Q: The target is a SirA family protein from Desulfonatronospira, possibly just one domain of it: MKLPPRIIADKVVDARGLSCPLPLLKTKKALDSLKSGQTVKIICTDPGSKDHIPDLGLRNGSSFLGMEHSDEDTLSYFIQKD

The starting design is a 70-residue minibinder: SMRAVRRMLRMIDRARLVNALERIWERNFPRVIAGLPEAERARAAARLQRHALRVFRQIERAGGGTDNNQ

The two are predicted to dock like this:
């Protein structure tokens, strides 16, 4: 069980109801707009997001901080721009 | 320096390509899927999604400027 991050996000990407590749593309755009040290929260309902969103955070000059479940179907991801 | 200028140009190109991929997907994917027999929709969606991921990864590699650790 992962501990939820206690992070205040600088930007929120609401990707609920969207399927691959849209959450990934919207997350990439959000990361490109952030300054160093800022954090984005990405809210997803597509279970496939788990395969791609954390990986994006590891490769784009950023750090994947963690994920949390809100509901059975909702996953939130936290990524910080390095 | 000219290296910094070239890096900036690649970042701009990458942003345009990500935006284009998003727009193409949003406008076309629902129509393409809805136009197929219901029995074929899941397979077609998965194929299109895998292709879109491949294109996105190509865009990331072309931009190259965000990862210096390789």
């Amino acid at each position: 069980m992962k501990l939820p991050p206690r992070i205040i996000a600088d930007k929120v990407v609401d990707a609920r109801g969207l399927s691959c590749p849209l959450p990934l593309l919207k997350t990439k755009k959000a990361l490109d707009s952030l300054k160093s040290g800022q954090t984005v929260k990405i809210i997803c309902t597509d279970p496939g997001s788990k395969d791609h969103i954390p990986d994006l955070g590891l490769r784009n000059g950023s750090s994947f901080l963690g994920m949390e479940h809100s509901d059975e179907d909702t996953l939130s991801y936290f990524i910080q721009k390095d | 320096s000219m290296r910094a200028v070239r890096r900036m140009l690649r970042m701009i190109d990458r942003a345009r390509l990500v935006n284009a991929l998003e727009r193409i997907w949003e406008r076309n994917f629902p129509r393409v899927i809805a136009g197929l027999p219901e029995a074929e929709r899941a397979r077609a969606a998965a194929r299109l999604q895998r292709h879109a991921l491949r294109v996105f990864r190509q865009i990331e590699r072309a931009g190259g400027g965000t990862d210096n650790n390789q």

How does it sit?

A: Its second and third helices cover a hydrophobic patch formed by target C20, P21, L22, L24 and L25. Around that patch, binder glutamates pair with target K26, K29 and R59. All structures and binding effects here are model predictions, so experiments might show something different.

Q: Round 1 changes the binder with W25→K, Q49→E and F56→R. W25 rests on target P21 and L22, Q49 hydrogen-bonds to the target's C20 backbone, and F56 lies against target L24, L25, K28 and L56. Which way does affinity shift?

A: Sharply downward, by prediction, with no reliable pose. Charges probably suit this greasy patch poorly, though no single change can be blamed.

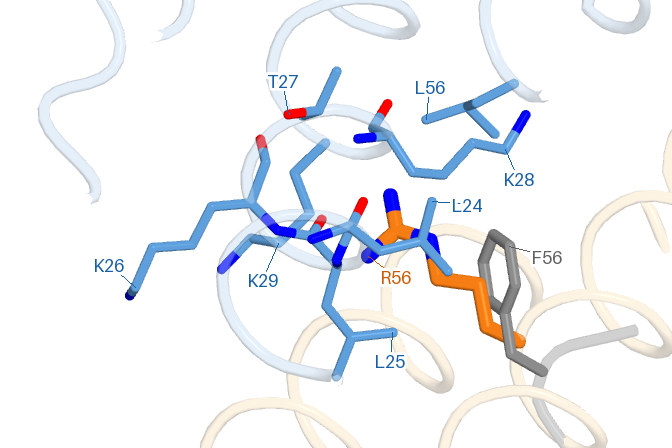
F56→R is overlaid on the parent's pose near target L24, L25, K28 and L56, with the old side chain gray, the new one orange and target residues blue. In every panel, a dashed line is a polar contact in that particular model; the text follows the consensus of the predictions, so the two can differ.

Q: Round 2 tries Q49→E, A52→N and F56→L. Besides the contacts of Q49 and F56, this involves A52's packing against target P21. Worse or better?

A: Much worse in the model, which cannot settle on a placement. Asparagine may crowd the proline, but the effects are entangled.

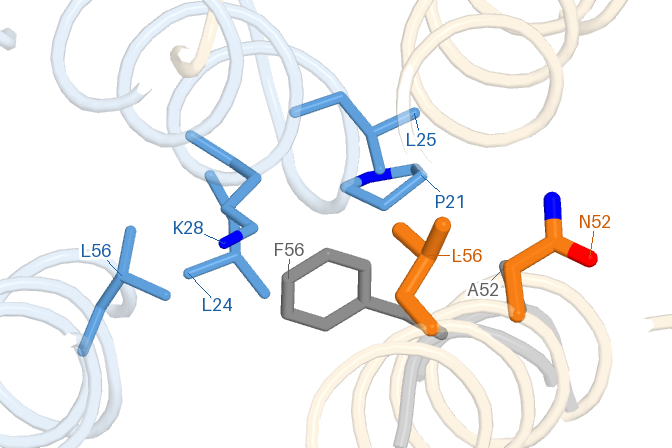
F56→L and A52→N are overlaid on the parent's pose beside target P21, L24 and L25.

Q: Round 3 combines W25→F, H51→L and F56→I. Both aromatics sit on the hydrophobic patch, while H51 has no lasting target contact. Should we expect improvement?

A: No, expect a steep decline and an uncertain pose. Hydrophobic character alone seems insufficient, so shape may matter too.

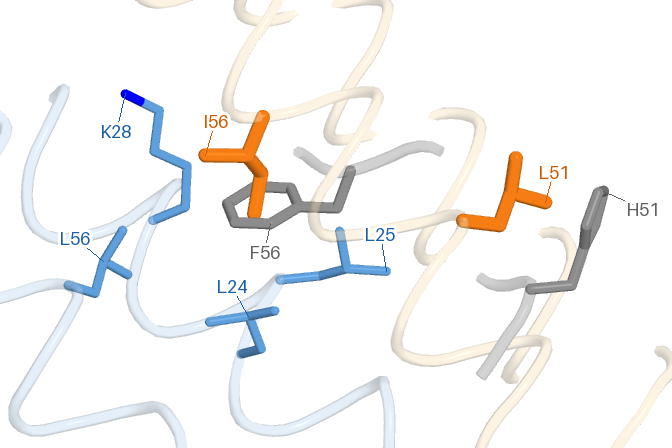
F56→I and H51→L are shown with target L24, L25, K28 and L56.

Q: Round 4 makes F56→L alone, replacing the third-helix ring that reaches the target's leucines and K28. What is the consequence?

A: Predicted binding becomes far weaker, with no dependable pose. In this parent sequence, leucine apparently cannot make up for the ring's broader reach.

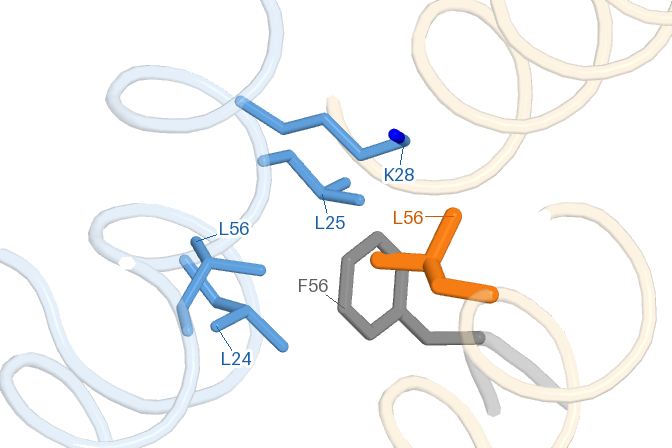
F56→L is shown beside target L24, L25, K28 and L56.

Q: Round 5 brings N19→E, W25→L and F56→I. N19 hydrogen-bonds to target K29, and the aromatics cover the patch. Does this reduce binding?

A: Yes, heavily, in the prediction, and the placement is unresolved. Glutamate could pair with lysine in principle, but shrinking both aromatics may cost more.

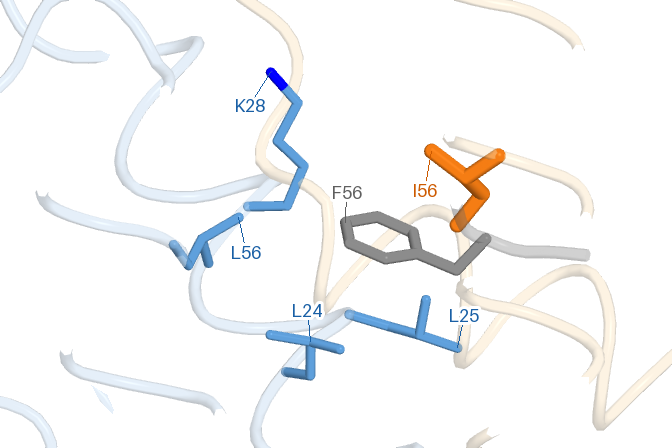
F56→I is overlaid on the parent's pose near target L24, L25, K28 and L56.

Q: Round 6 introduces N19→Q, E26→Q and L53→Q. N19 bonds to target K29, E26 touches target L22 and forms a salt bridge with target K26, and L53 meets target C20 and H52. What happens to affinity?

A: Computed affinity falls steeply, and no convincing pose emerges. Losing a charge pair and a hydrophobic contact could each contribute.

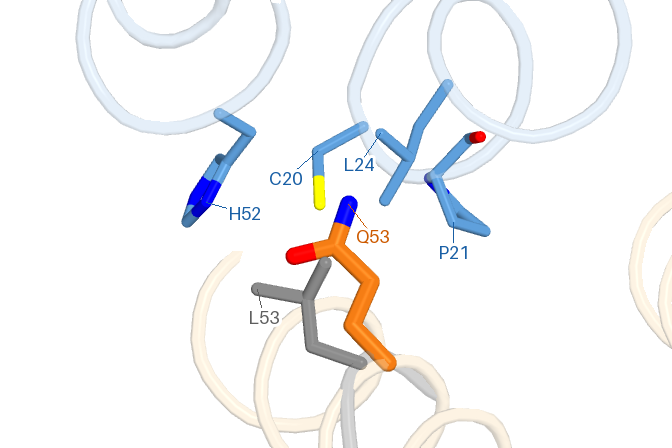
L53→Q is overlaid on the parent's pose among target C20, P21, L24 and H52.

Q: Round 7 is Q49→R. The glutamine, on the third helix, nestles against target C20 and bonds to its backbone. Which direction does affinity take?

A: It likely drops a long way. Yet arginine keeps both interactions and adds a hydrogen bond to target S19, so the contacts do not explain the loss.

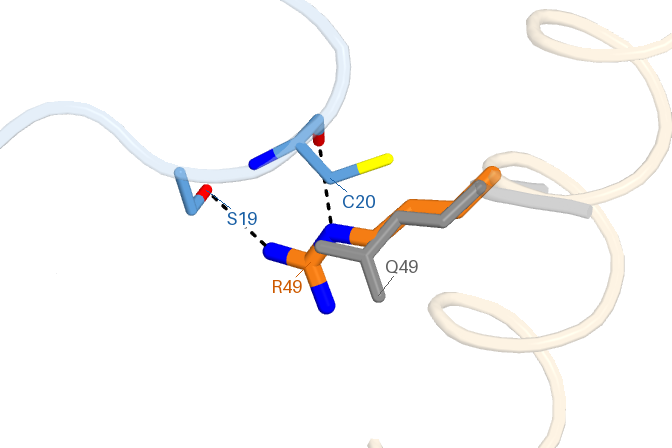
Q49→R is shown with target S19 and C20.

Q: Round 8 groups L21→F, E26→N and L53→Q. L21 leans on target L25, E26 on target L22 and K26, and L53 on target C20 and H52. Would the binder be worse or better?

A: Far worse, as modelled, with no trustworthy pose. The same charge and leucine disappear as in round 6, so phenylalanine cannot be judged separately.

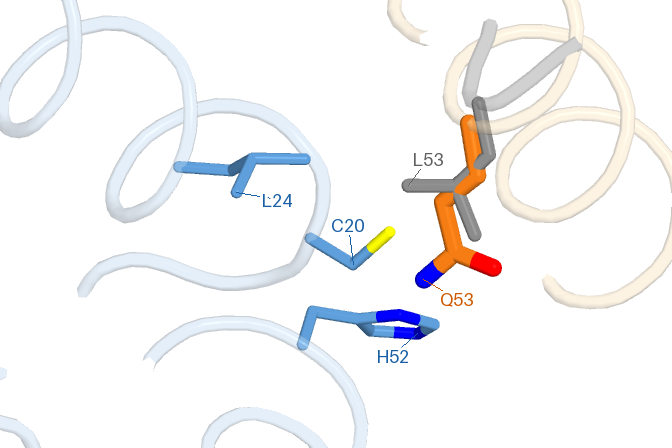
L53→Q is overlaid on the parent's pose near target C20, L24 and H52.

Q: Round 9 has R14→L, F56→M and T66→E. R14, on the first helix, is near the similarly charged target K28, F56 covers the target's leucines, and T66 is in a loop without steady contact. Is improvement expected?

A: No, a large decline is predicted, and the pose is uncertain. Flexible methionine may replace the ring poorly, masking any relief of repulsion.

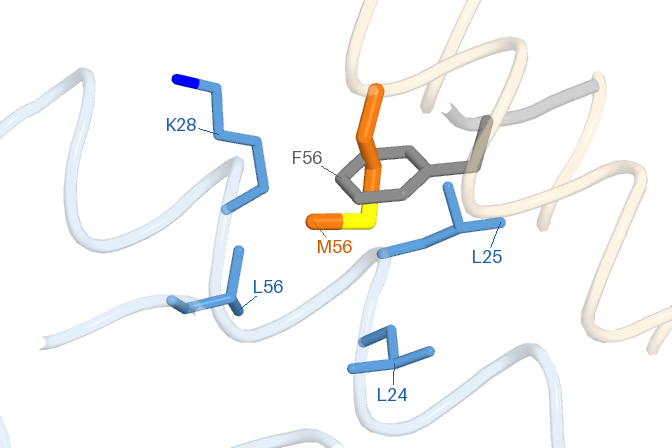
F56→M is shown with target L24, L25, K28 and L56.

Q: Round 10 isolates L53→Q, at the contact with target C20 and H52. What does that do to binding?

A: It becomes much weaker in the model, with no settled pose. This spot probably needs a nonpolar side chain, and the change could by itself account for rounds 6 and 8.

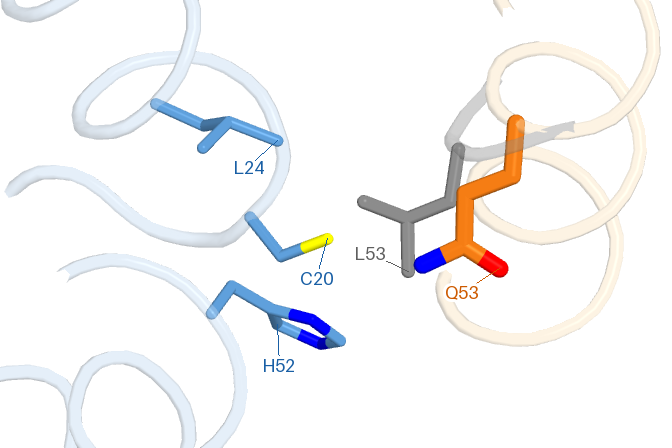
L53→Q alone is overlaid on the parent's pose beside target C20, L24 and H52.

Q: Round 11 makes E26→K, where the second-helix glutamate lies over target L22 and pairs with target K26. Does it reduce binding?

A: Yes, greatly, by prediction, leaving no reliable placement. Attraction to the target's lysine presumably turns into repulsion.

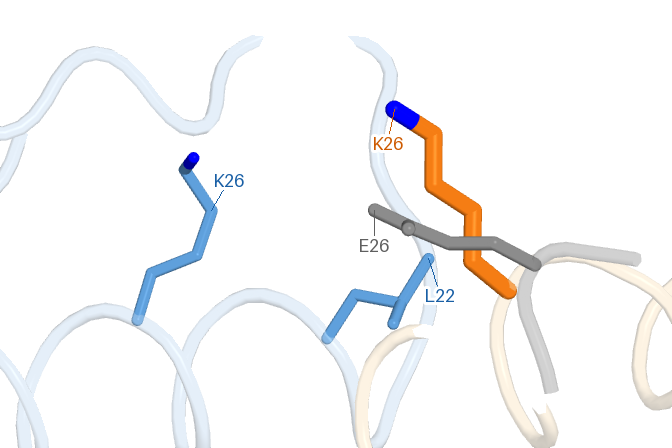
E26→K is shown with target L22 and K26.

Q: Round 12 tries L21→V, E26→D and E60→Q. L21 touches target L25, E26 pairs with target K26, and E60 forms a salt bridge with target R59 and a hydrogen bond with target N60. How does affinity respond?

A: Predicted affinity plunges, and the pose is unresolved. Shorter side chains and a lost charge may weaken several anchors at once.

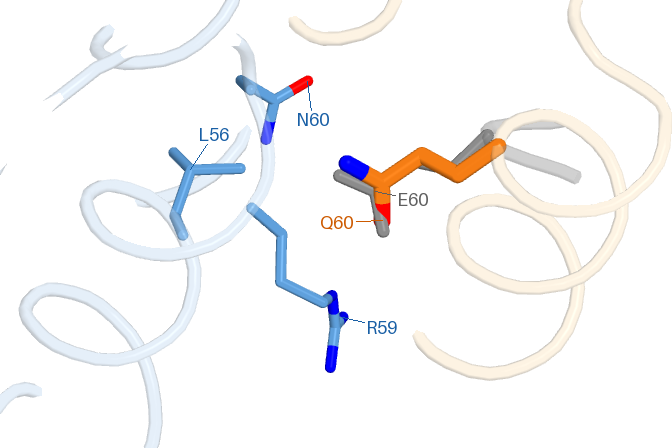
E60→Q is overlaid on the parent's pose near target L56, R59 and N60.

Q: Round 13 is L53→D, again replacing the leucine against target C20 and H52. Up or down?

A: Likely far down, with no credible pose. Aspartate is costly to shield from water, which fits the nonpolar preference that glutamine suggests.

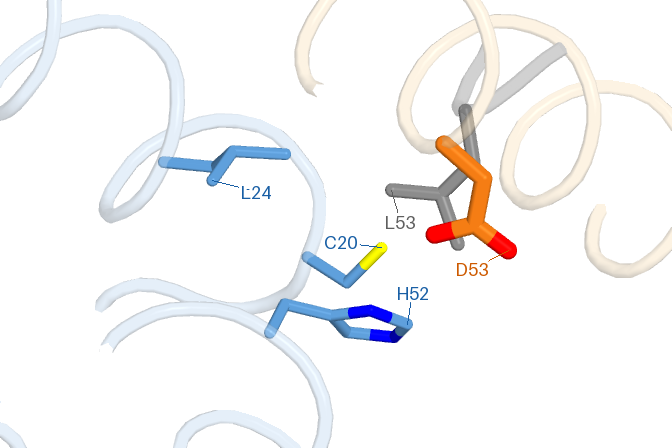
L53→D is overlaid on the parent's pose beside target C20, L24 and H52.

Q: Round 14 makes R14→Q, at the arginine lying close to target K28. Worse or better?

A: Better, in the prediction. Q14 hydrogen-bonds to target K28, and removing the positive charge probably relieves repulsion. This becomes the parent sequence.

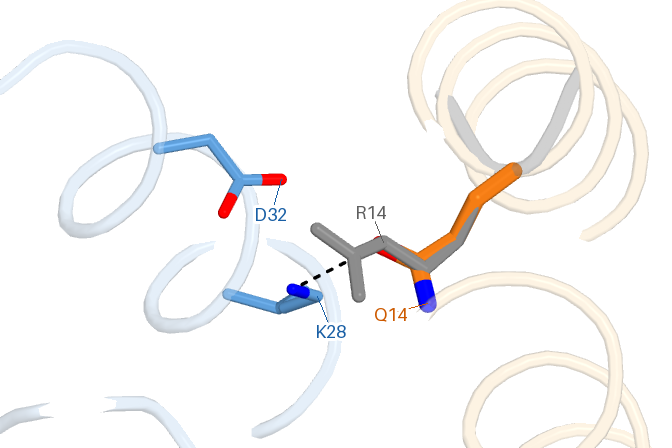
R14→Q is shown with target K28 and D32.

Q: Round 15 adds W25→F, A42→P and D67→E. W25 covers target P21 and L22, while the others have no steady contact. Should the binder improve?

A: No, expect no meaningful change, so the parent sequence stays. F25 covers the same residues, suggesting a smaller aromatic can serve. P42 and E67 make no lasting contact. Q14's bond to target K28 disappears, hinting that the bond itself is dispensable.

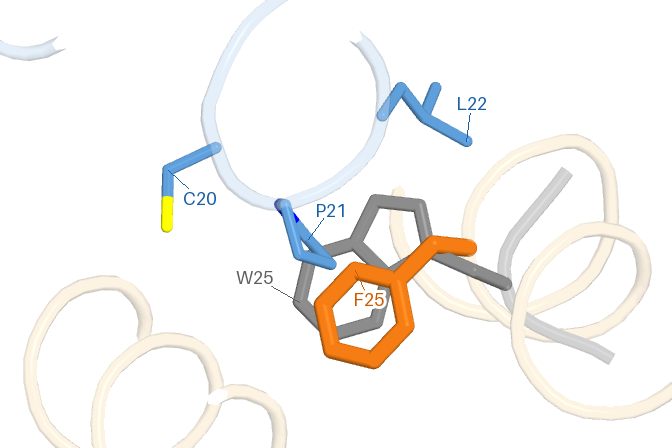
W25→F is shown with target C20, P21 and L22.

Q: Round 16 is A20→R, at a second-helix position with no regular target contact. What follows for binding?

A: Modelled binding is about the same, and the change is not kept. Arginine does not engage the target either, which probably explains the tolerance.

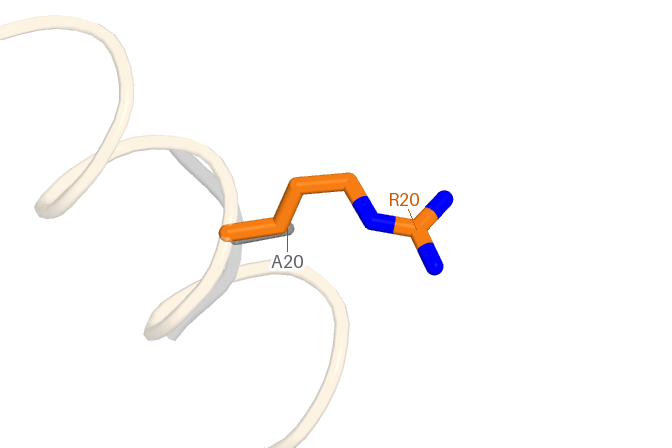
A20→R is shown with no target residue close enough to draw.

Q: Round 17 combines L21→K, E22→P and E26→M. L21 rests on target L25, E22 pairs with target K26 and K29, and E26 meets target L22 and K26. Is binding reduced?

A: Yes, drastically, in the model, and no firm pose remains. Both acids facing the lysines are gone, lysine replaces a hydrophobic contact, and proline may distort the helix. The parent sequence stands.

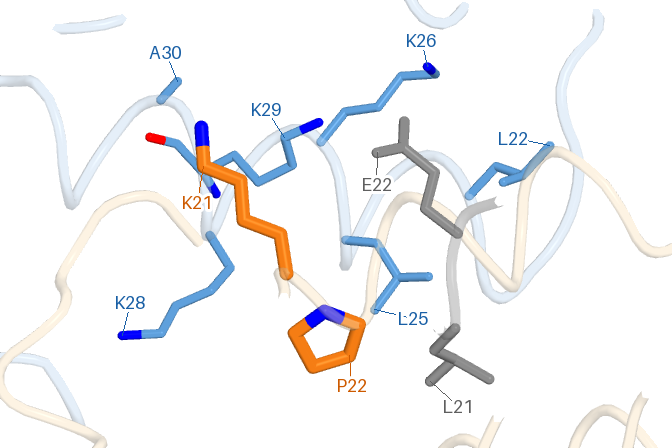
E22→P and L21→K are overlaid on the parent's pose near target L25, K26 and K29.

Q: Round 18 brings L17→S, R43→A and F56→L. Neither L17, in a loop, nor R43, on the third helix, steadily touches the target. F56 lies against target L24, L25, K28 and L56. What happens to affinity?

A: Predicted affinity rises, and these changes are kept. S17 and A43 make no steady contact, and binder L56 touches only target L24 and L25. Binder V18 now reaches target K28, while binder R57 forms a salt bridge with target D55 and rests against target R59. Q14's bond to target K28 and L53's contact with target H52 are lost.

A small shift in the fit may be responsible, but no single change earns the credit. Since F56→L is so damaging in round 4, its effect seems to depend on the surrounding sequence.

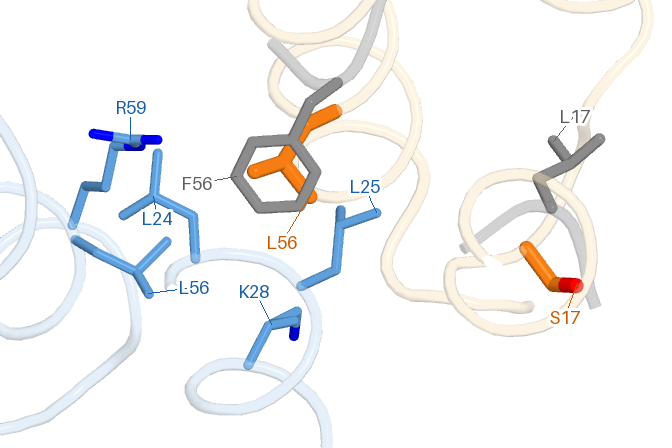
F56→L and L17→S are shown with target L24, L25, K28, L56 and R59.

Q: Which design is best overall?

A: The round 18 design, carrying R14→Q, L17→S, R43→A and F56→L. It is predicted to bind far better than the start, with a confidently modelled interface. Its sequence is: SMRAVRRMLRMIDQARSVNALERIWERNFPRVIAGLPEAERAAAAARLQRHALRVLRQIERAGGGTDNNQ

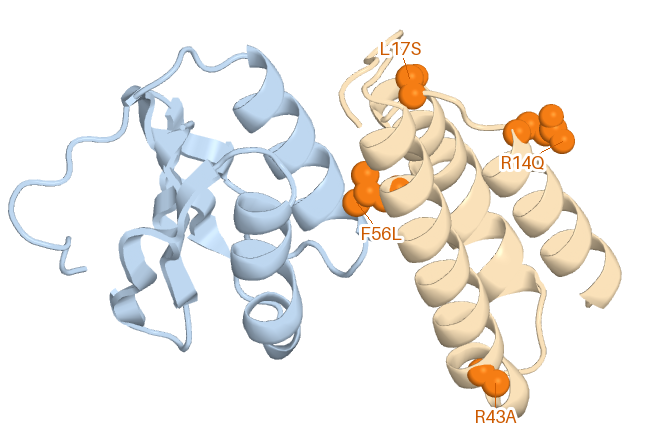
The whole final complex shows the target in pale blue, the binder in pale orange and side chains differing from the start as orange spheres.

Q: What does this target want from a binder?

A: The predictions favor a hydrophobic center with complementary charges around it. Binder V18 and L21 cover target L25, an aromatic at 25 covers target P21 and L22, small A52 fits against target P21, and L53 meets target C20. Position 56 takes a hydrophobic side chain against target L24 and L25: phenylalanine in the starting sequence, with leucine succeeding only alongside the other retained changes.

At the rim, the favored design has E22 and E26 facing the target's lysines, E60 facing target R59, and R57 pairing with target D55. N19 and Q49 supply hydrogen bonds, and neutral glutamine at 14 suits target K28. Several of these positions are never varied alone, so their requirements are less certain.

The predictions argue against positive charge at binder positions 14 and 26, arginine at 49, and polar or charged side chains at 53.